The target was a putative Se/S carrier protein-like domain-containing protein from [Clostridium] aminophilum, possibly a single domain of it.

Target sequence: MREKKDYIILTFSTTRSAMRFEAFAAENGIPGRTIPVPREISAGCGIAWRMDVGAYGEYRETIRSGGTAPEKVTAVKM

The starting design was a 90-residue minibinder: GAKYSSEEYMMIFRVLANALLEAVEDDPELSREARDMINKYGRLLRKYRGDAEKAEEILREFLDEMAEFVKKNGYDEFAEIVEEFKKRVQ

Structure prediction before any mutation:
């Protein structure tokens, strides 16, 4: 494993909301992927969306306006 | 009845499968074994698409086999993740 990188982690209260977000991200070309919630983060449903910090900055408004808002947004190094 | 929809079980499966492949990516033999396990359970989940009770059963079996695999091969952090999901899907 090389040097850790900074990511933005979006967590969800339910598996259903994580599913809706994944579909929304695919529809809107939002970069990232689903991962199991890292141990550093208190988890809702146990599924999170991991994306690069820069990508989050670019897509933050789209995410906010899309009606699939994450429960929590956390910066982590991993 | 089943705790989640068939689609929700399939999402849990995909998330864990992708994470496992990432975890073992530097070991070709473990990568092959992980892919074989993932293909086996992925085929079963697709065969019973729409059947939440069957999907629950299949996912529980997948989680048991995955837990054994990661514990046997020393992936302790991943093993903790698997145990958490076993609790969630009871």
């Amino acid at each position: 494993m090389r040097e850790k990188k900074d990511y933005i982690i979006l967590t969800f209260s339910t598996t259903r909301s994580a599913m809706r977000f994944e579909a929304f991200a695919a529809e809107n070309g939002i970069p990232g992927r689903t991962i199991p919630v890292p141990r550093e983060i208190s988890a809702g449903c146990g599924i999170a969306w991991r994306m690069d910090v820069g990508a989050y900055g670019e897509y933050r408004e789209t995410i906010r306006s899309g009606g699939t808002a994450p429960e929590k947004v956390t910066a982590v190094k991993m | 009845g089943a705790k989640y929809s068939s689609e929700e079980y399939m999402m849990i499966f995909r998330v864990l499968a992708n994470a496992l492949l990432e975890a073992v990516e530097d070991d070709p033999e473990l990568s092959r074994e992980a892919r074989d396990m993932i293909n086996k359970y992925g085929r079963l989940l697709r065969k019973y698409r729409g059947d939440a009770e069957k999907a629950e059963e299949i996912l529980r079996e997948f989680l048991d086999e995955m837990a054994e695999f990661v514990k046997k091969n020393g992936y302790d952090e991943f093993a903790e993740i698997v145990e958490e999901f076993k609790k969630r899907v009871q």

The target site comprised a helical face (Thr15, Arg16, Ala18, Met19, Glu22), strand residues (Arg33 to Pro36, Ile47) and loop residues (Val37 to Arg39, Ala43 to Gly46). The binder met it mainly through helices 1 and 4. All structures and binding outcomes came from computation, not measurement. Each trial was made from, and compared with, the best design so far, called the working design.

## Trial 1: V15I

Binder Val15, in helix 1, packed against target Ile35, Pro36 and Ile47. According to the prediction, V15I made the binder far worse at holding the target. Isoleucine kept these contacts and added Thr34, but binder Glu8 lost its hydrogen bond to the target Arg16 backbone. The extra methyl group may have shifted the helix at an already snug spot.

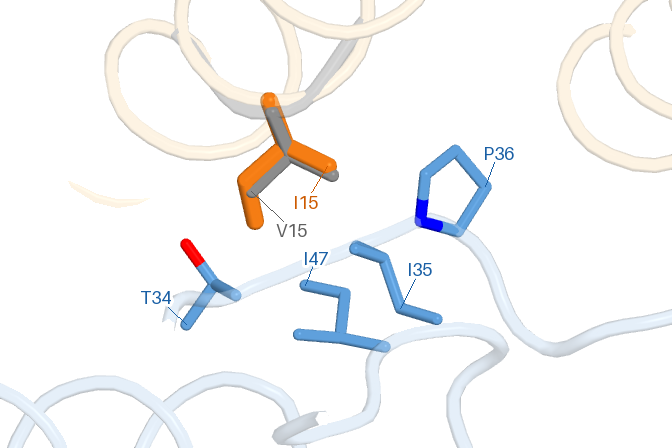
V15I beside target Thr34, Ile35, Pro36 and Ile47, with the old side chain gray, the new one orange and target residues blue. These views use one predicted model apiece and draw its polar contacts as dashes; the text counts only contacts that most of the models share.

## Trial 2: F85D and R88E

In binder helix 4, Phe85 lay against target Gly46 and Ile47, while Arg88 touched Cys45 and hydrogen-bonded to the Gly44 and Cys45 backbone. Together, F85D and R88E severely impaired predicted binding. The variant could not be placed reliably on the target. Glutamate cannot donate arginine's hydrogen bonds, a plausible cause, although neither mutation was tested alone.

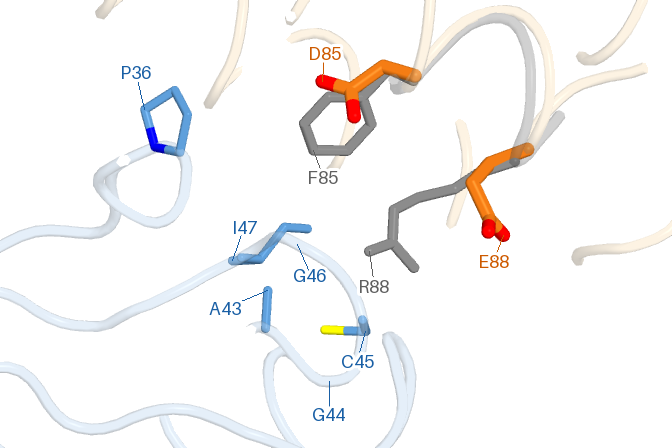
F85D and R88E, overlaid on the earlier design's pose, near target Pro36 and Ala43 to Ile47.

## Trial 3: R14Y

Binder Arg14, in helix 1, formed a salt bridge with target Glu22. R14Y was predicted to give a poorer binder than the working design. Tyrosine found no stable partner, suggesting that the charge pair had mattered.

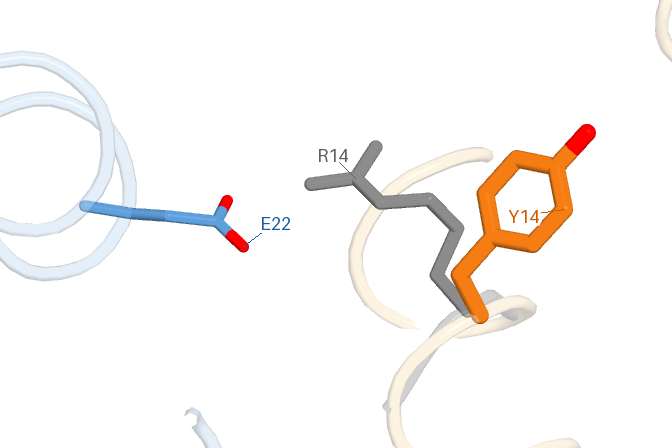
R14Y near target Glu22.

## Trial 4: A19G

Binder Ala19, in helix 1, rested on target Pro36. For the A19G variant, the modelled interface bound worse. Glycine only grazed Pro36, and new contacts from binder Met11 and Asn18 did not compensate. Removing the methyl group probably cost both packing and helix stability.

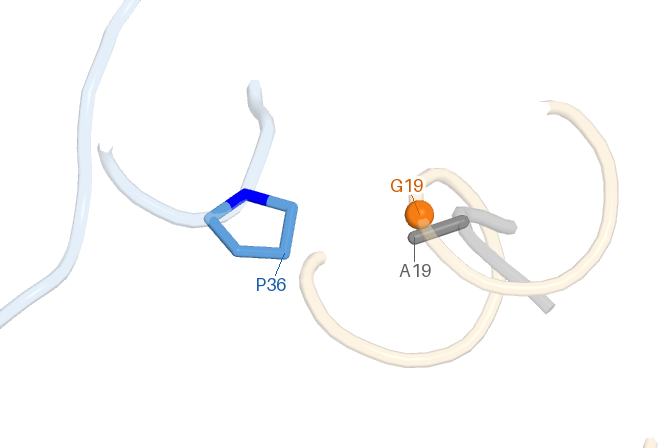
A19G beside target Pro36.

## Trial 5: E80R

Binder Glu80, in helix 4, packed against target Arg39 and formed a salt bridge with it. By the prediction, E80R left the binder about as good at holding the target, and it was not retained. Arg80 still touched Arg39 despite their like charges, and binder Glu25 gained a salt bridge to target Arg2. The original pair may have contributed little.

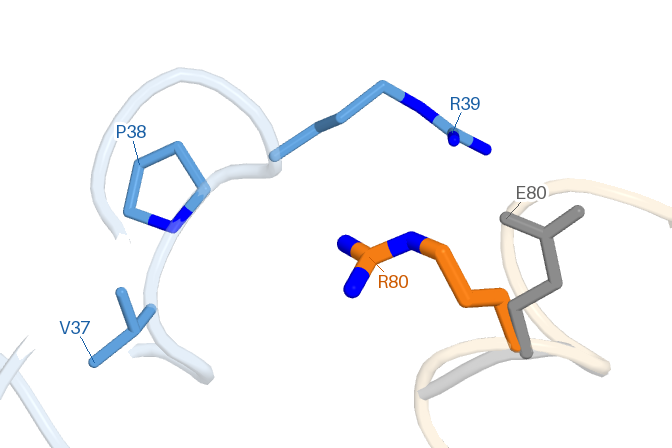
E80R near target Val37, Pro38 and Arg39.

## Trial 6: F85E

F85E replaced the binder ring that contacted target Gly46 and Ile47. When introduced, it improved predicted binding and entered the working design. Glu85 only brushed Gly46, and binder Arg88 lost its bond to Gly44. In helix 1, however, Val15 gained contact with target Thr34 and Leu16 with Pro36. The binder may have settled differently, but glutamate's own contacts did not explain the gain.

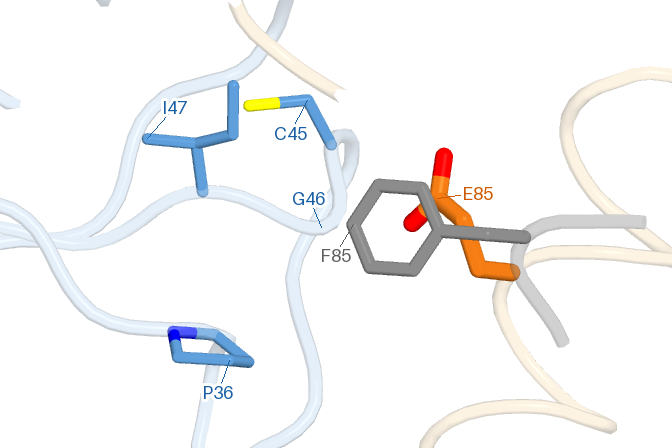
F85E near target Pro36, Cys45, Gly46 and Ile47.

## Trial 7: M11F

Binder Met11, in helix 1, packed against target Ala18, Met19, Glu22 and Ile47. M11F likely gave a better binder and was carried forward. Phenylalanine exchanged the Glu22 contact for Thr15 and Thr34, while binder Arg88 gained hydrogen bonds to the Ala43 and Gly44 backbone. A hydrophobic side chain less flexible than methionine may have suited this largely nonpolar patch.

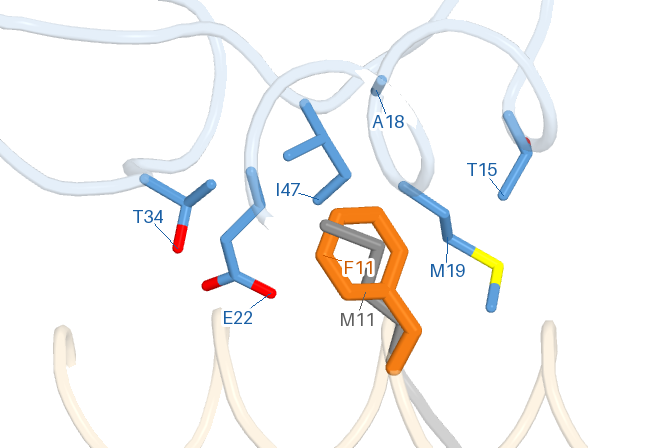
M11F among target Thr15, Ala18, Met19, Glu22, Thr34 and Ile47.

## Trial 8: L16F and E25W

Binder Leu16, in helix 1, touched target Pro36, whereas Glu25, in a loop, had no lasting target contact. With L16F and E25W, the interface was computed to bind better, and both were kept. Phe16 reached Ile47 as well as Pro36, while Trp25 made no stable contact. Binder Ile81 left Pro36, and Arg88 lost its Gly44 bond. Broader hydrophobic packing by Phe16 was a plausible explanation, but it was not isolated.

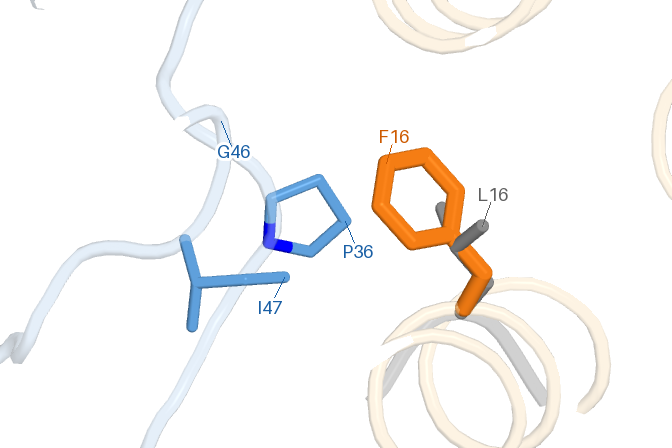
L16F near target Pro36, Gly46 and Ile47.

## Trial 9: E8F and F11V

In binder helix 1, Glu8 touched target Thr15 and Met19 and hydrogen-bonded to the Arg16 backbone, while Phe11 filled the neighboring patch. The prediction was that E8F with F11V made the binder far worse at holding the target. Phe8 kept the packing but lost the hydrogen bond, and Val11 reached only Met19. Binder Tyr4 and Ile12 also left Thr15, and Arg88 lost its Ala43 bond. Either mutation could have loosened the interface.

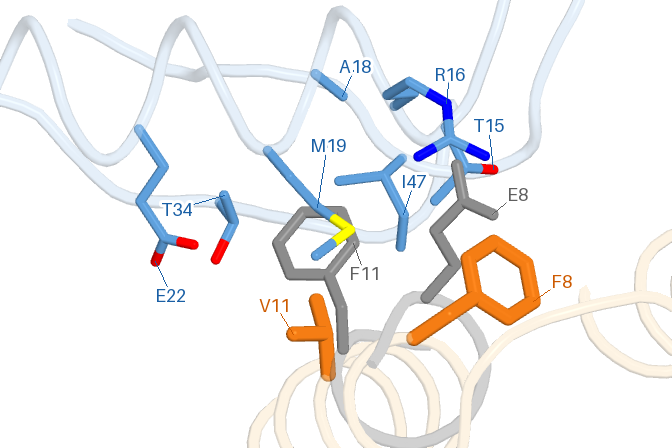
E8F and F11V near target Thr15, Arg16, Ala18, Met19 and Ile47.

## Trial 10: F11L

Binder Phe11 contacted target Thr15, Ala18, Met19, Thr34 and Ile47. Introducing F11L had little effect on predicted binding, and phenylalanine stayed. Leucine touched only Met19, so the contacts did not explain the tie. Evidently the ring's wider reach was not essential.

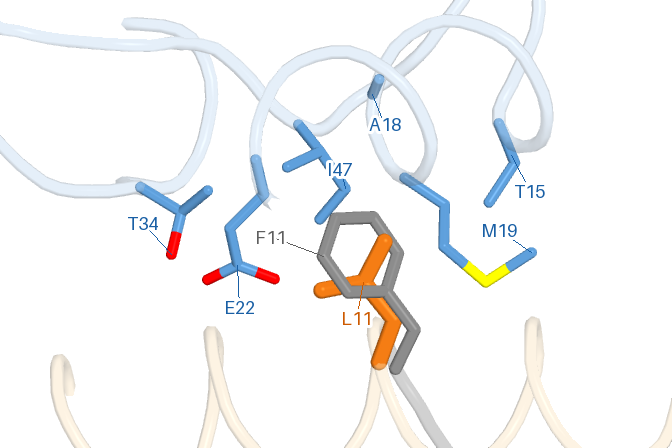
F11L among target Thr15, Ala18, Met19, Thr34 and Ile47.

## Trial 11: N18F

Binder Asn18, in helix 1, made only glancing contact with target Arg33. N18F was likely on par with the working design and was not adopted. The ring packed against Arg33, as aromatic groups often do with arginine, but this apparently added little.

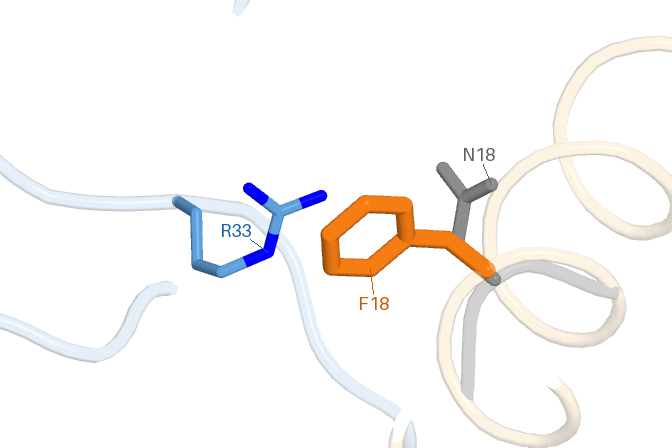
N18F beside target Arg33.

## Trial 12: F11Y and I12Y

Binder Phe11 occupied the patch around target Ala18 and Met19, and adjacent Ile12 touched Thr15. For the F11Y and I12Y variant, the predicted interface bound worse. Tyr11 hydrogen-bonded to target Glu22 but left Thr15, Ala18 and Thr34. Tyr12 bonded to Thr15 and the Gly46 backbone and reached Ile47. Meanwhile, binder Glu8 lost Arg16 and Met19, and Tyr4 lost Thr15. Accommodating both tyrosines may have displaced the start of helix 1.

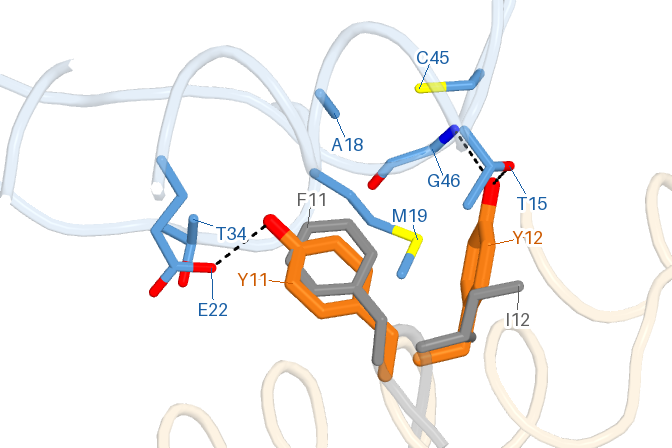
F11Y and I12Y near target Thr15, Ala18, Met19, Glu22 and Gly46.

## Trial 13: E7D

Binder Glu7, in helix 1, scarcely reached target Met19. According to the prediction, E7D made the binder no better or worse, and it was set aside. Aspartate kept the charge and the marginal contact, consistent with a peripheral position.

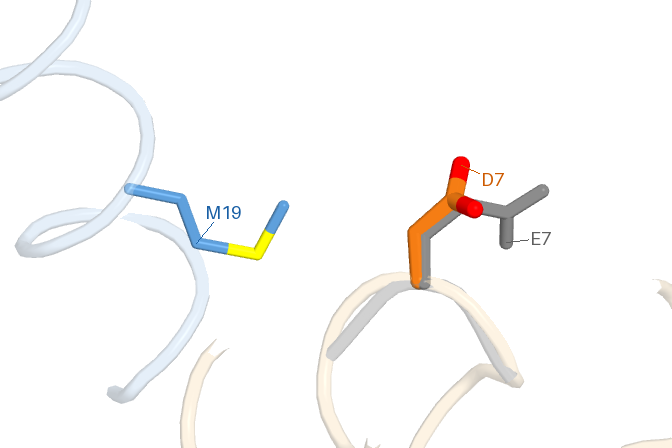
E7D near target Met19.

## Trial 14: E85Y

Binder Glu85 lightly touched target Gly46. E85Y left computed binding about the same and was not kept. Tyrosine packed against Gly46, binder Phe11 reached target Glu22, and Ile81 regained Pro36, but Arg88 lost its Ala43 bond. These changes may have cancelled out. The tie also argued against aromatic bulk alone explaining trial 6.

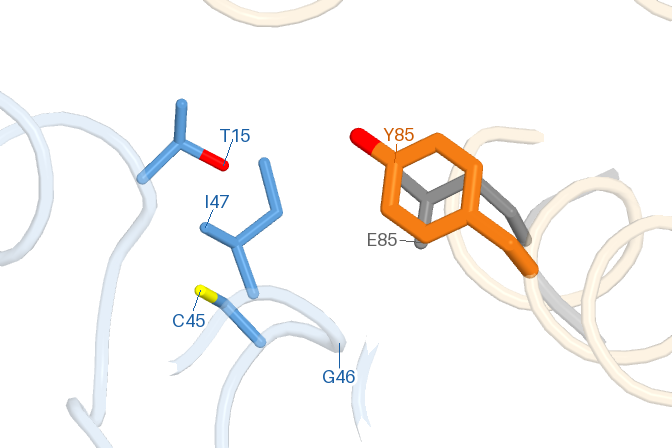
E85Y near target Thr15, Cys45, Gly46 and Ile47.

## Trial 15: E80A

E80A removed the binder carboxylate paired with target Arg39. The variant was expected to bind on par with the working design, which kept Glu80. Alanine still packed against Arg39. As with E80R, the salt bridge appeared dispensable, perhaps because water competes well for a loop arginine.

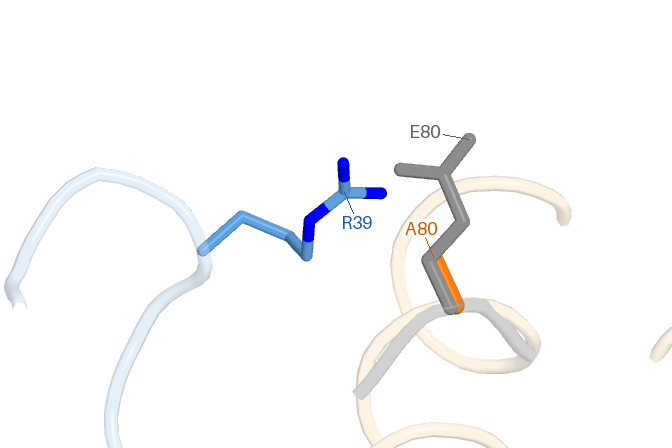
E80A beside target Arg39.

## Trial 16: F11W and A19I

Binder Phe11 lay on the patch around target Met19, and Ala19 sat against Pro36. With F11W and A19I, the modelled interface bound far worse. Trp11 kept most contacts and hydrogen-bonded to target Glu22, and Ile19 still touched Pro36. Despite some gains in helix 4, the binder lost Glu8's bond to Arg16, Arg14's salt bridge and Val15's contact with Ile35. One or both larger side chains probably pushed helix 1 out of position.

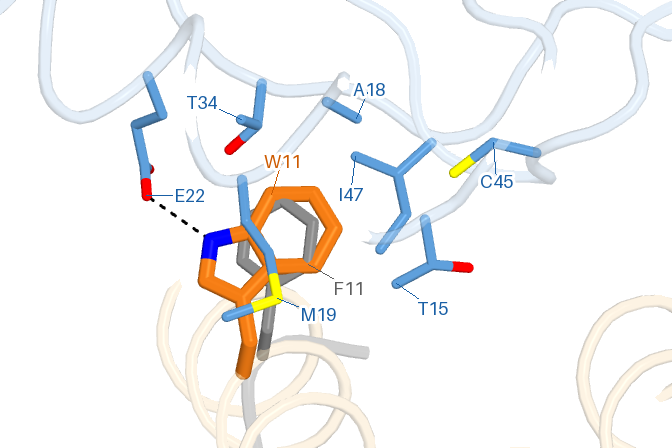
F11W among target Thr15, Ala18, Met19, Glu22, Thr34 and Ile47.

## Trial 17: E80S and E85N

Binder Glu80 paired with target Arg39, and Glu85 skimmed Gly46. In the prediction, E80S with E85N made the binder worse at holding the target. Ser80 hydrogen-bonded to Arg39 and Asn85 packed against Gly46, but binder Glu8 and Arg88 lost their bonds to the Arg16 and Ala43 backbone. Those losses may explain the decline, which could not be assigned to either mutation.

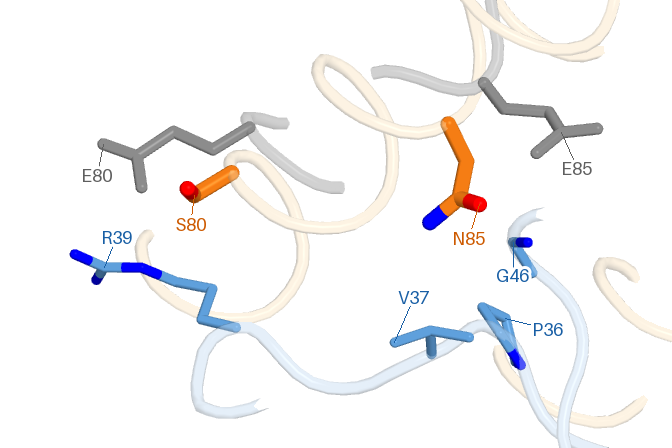
E80S and E85N near target Pro36, Val37, Arg39 and Gly46.

## Final design and target preferences

The best design came from trial 8 and carried M11F, L16F, E25W and F85E. It was predicted to bind far better than the starting design, with a confidently modelled interface.

Final sequence: GAKYSSEEYMFIFRVFANALLEAVWDDPELSREARDMINKYGRLLRKYRGDAEKAEEILREFLDEMAEFVKKNGYDEFAEIVEEEKKRVQ

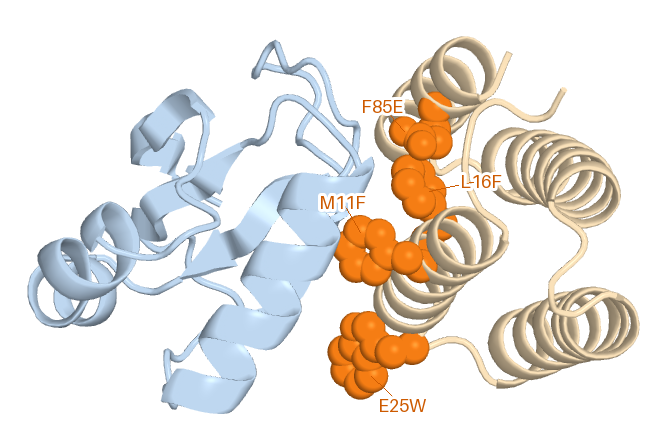
The final complex, with the target pale blue, the binder pale orange and side chains differing from the start as orange spheres.

The predictions favored a closely fitted hydrophobic face on binder helix 1: phenylalanine or leucine at position 11 against target Met19, valine at 15 against Ile35, Pro36 and Ile47, and alanine at 19 against Pro36. Phe16 extended this face, although it was only tested with Trp25.

Around that core, they favored binder Arg14 opposite target Glu22, Glu8 bonded to the Arg16 backbone, and Arg88 bonded to the loop around Ala43. The support for Glu8 and Arg88 was indirect, though every variant seen to lose the Glu8 bond fared worse. Binder positions 7, 18 and 80 tolerated the single mutations tried, and position 85 accepted glutamate or tyrosine.

The predictions disfavored isoleucine at binder position 15, glycine at 19, tyrosine at 14, and acidic residues at both 85 and 88. They also disfavored paired enlargements at 11 and 12 or at 11 and 19, where new hydrogen bonds did not make up for disturbed contacts along helix 1.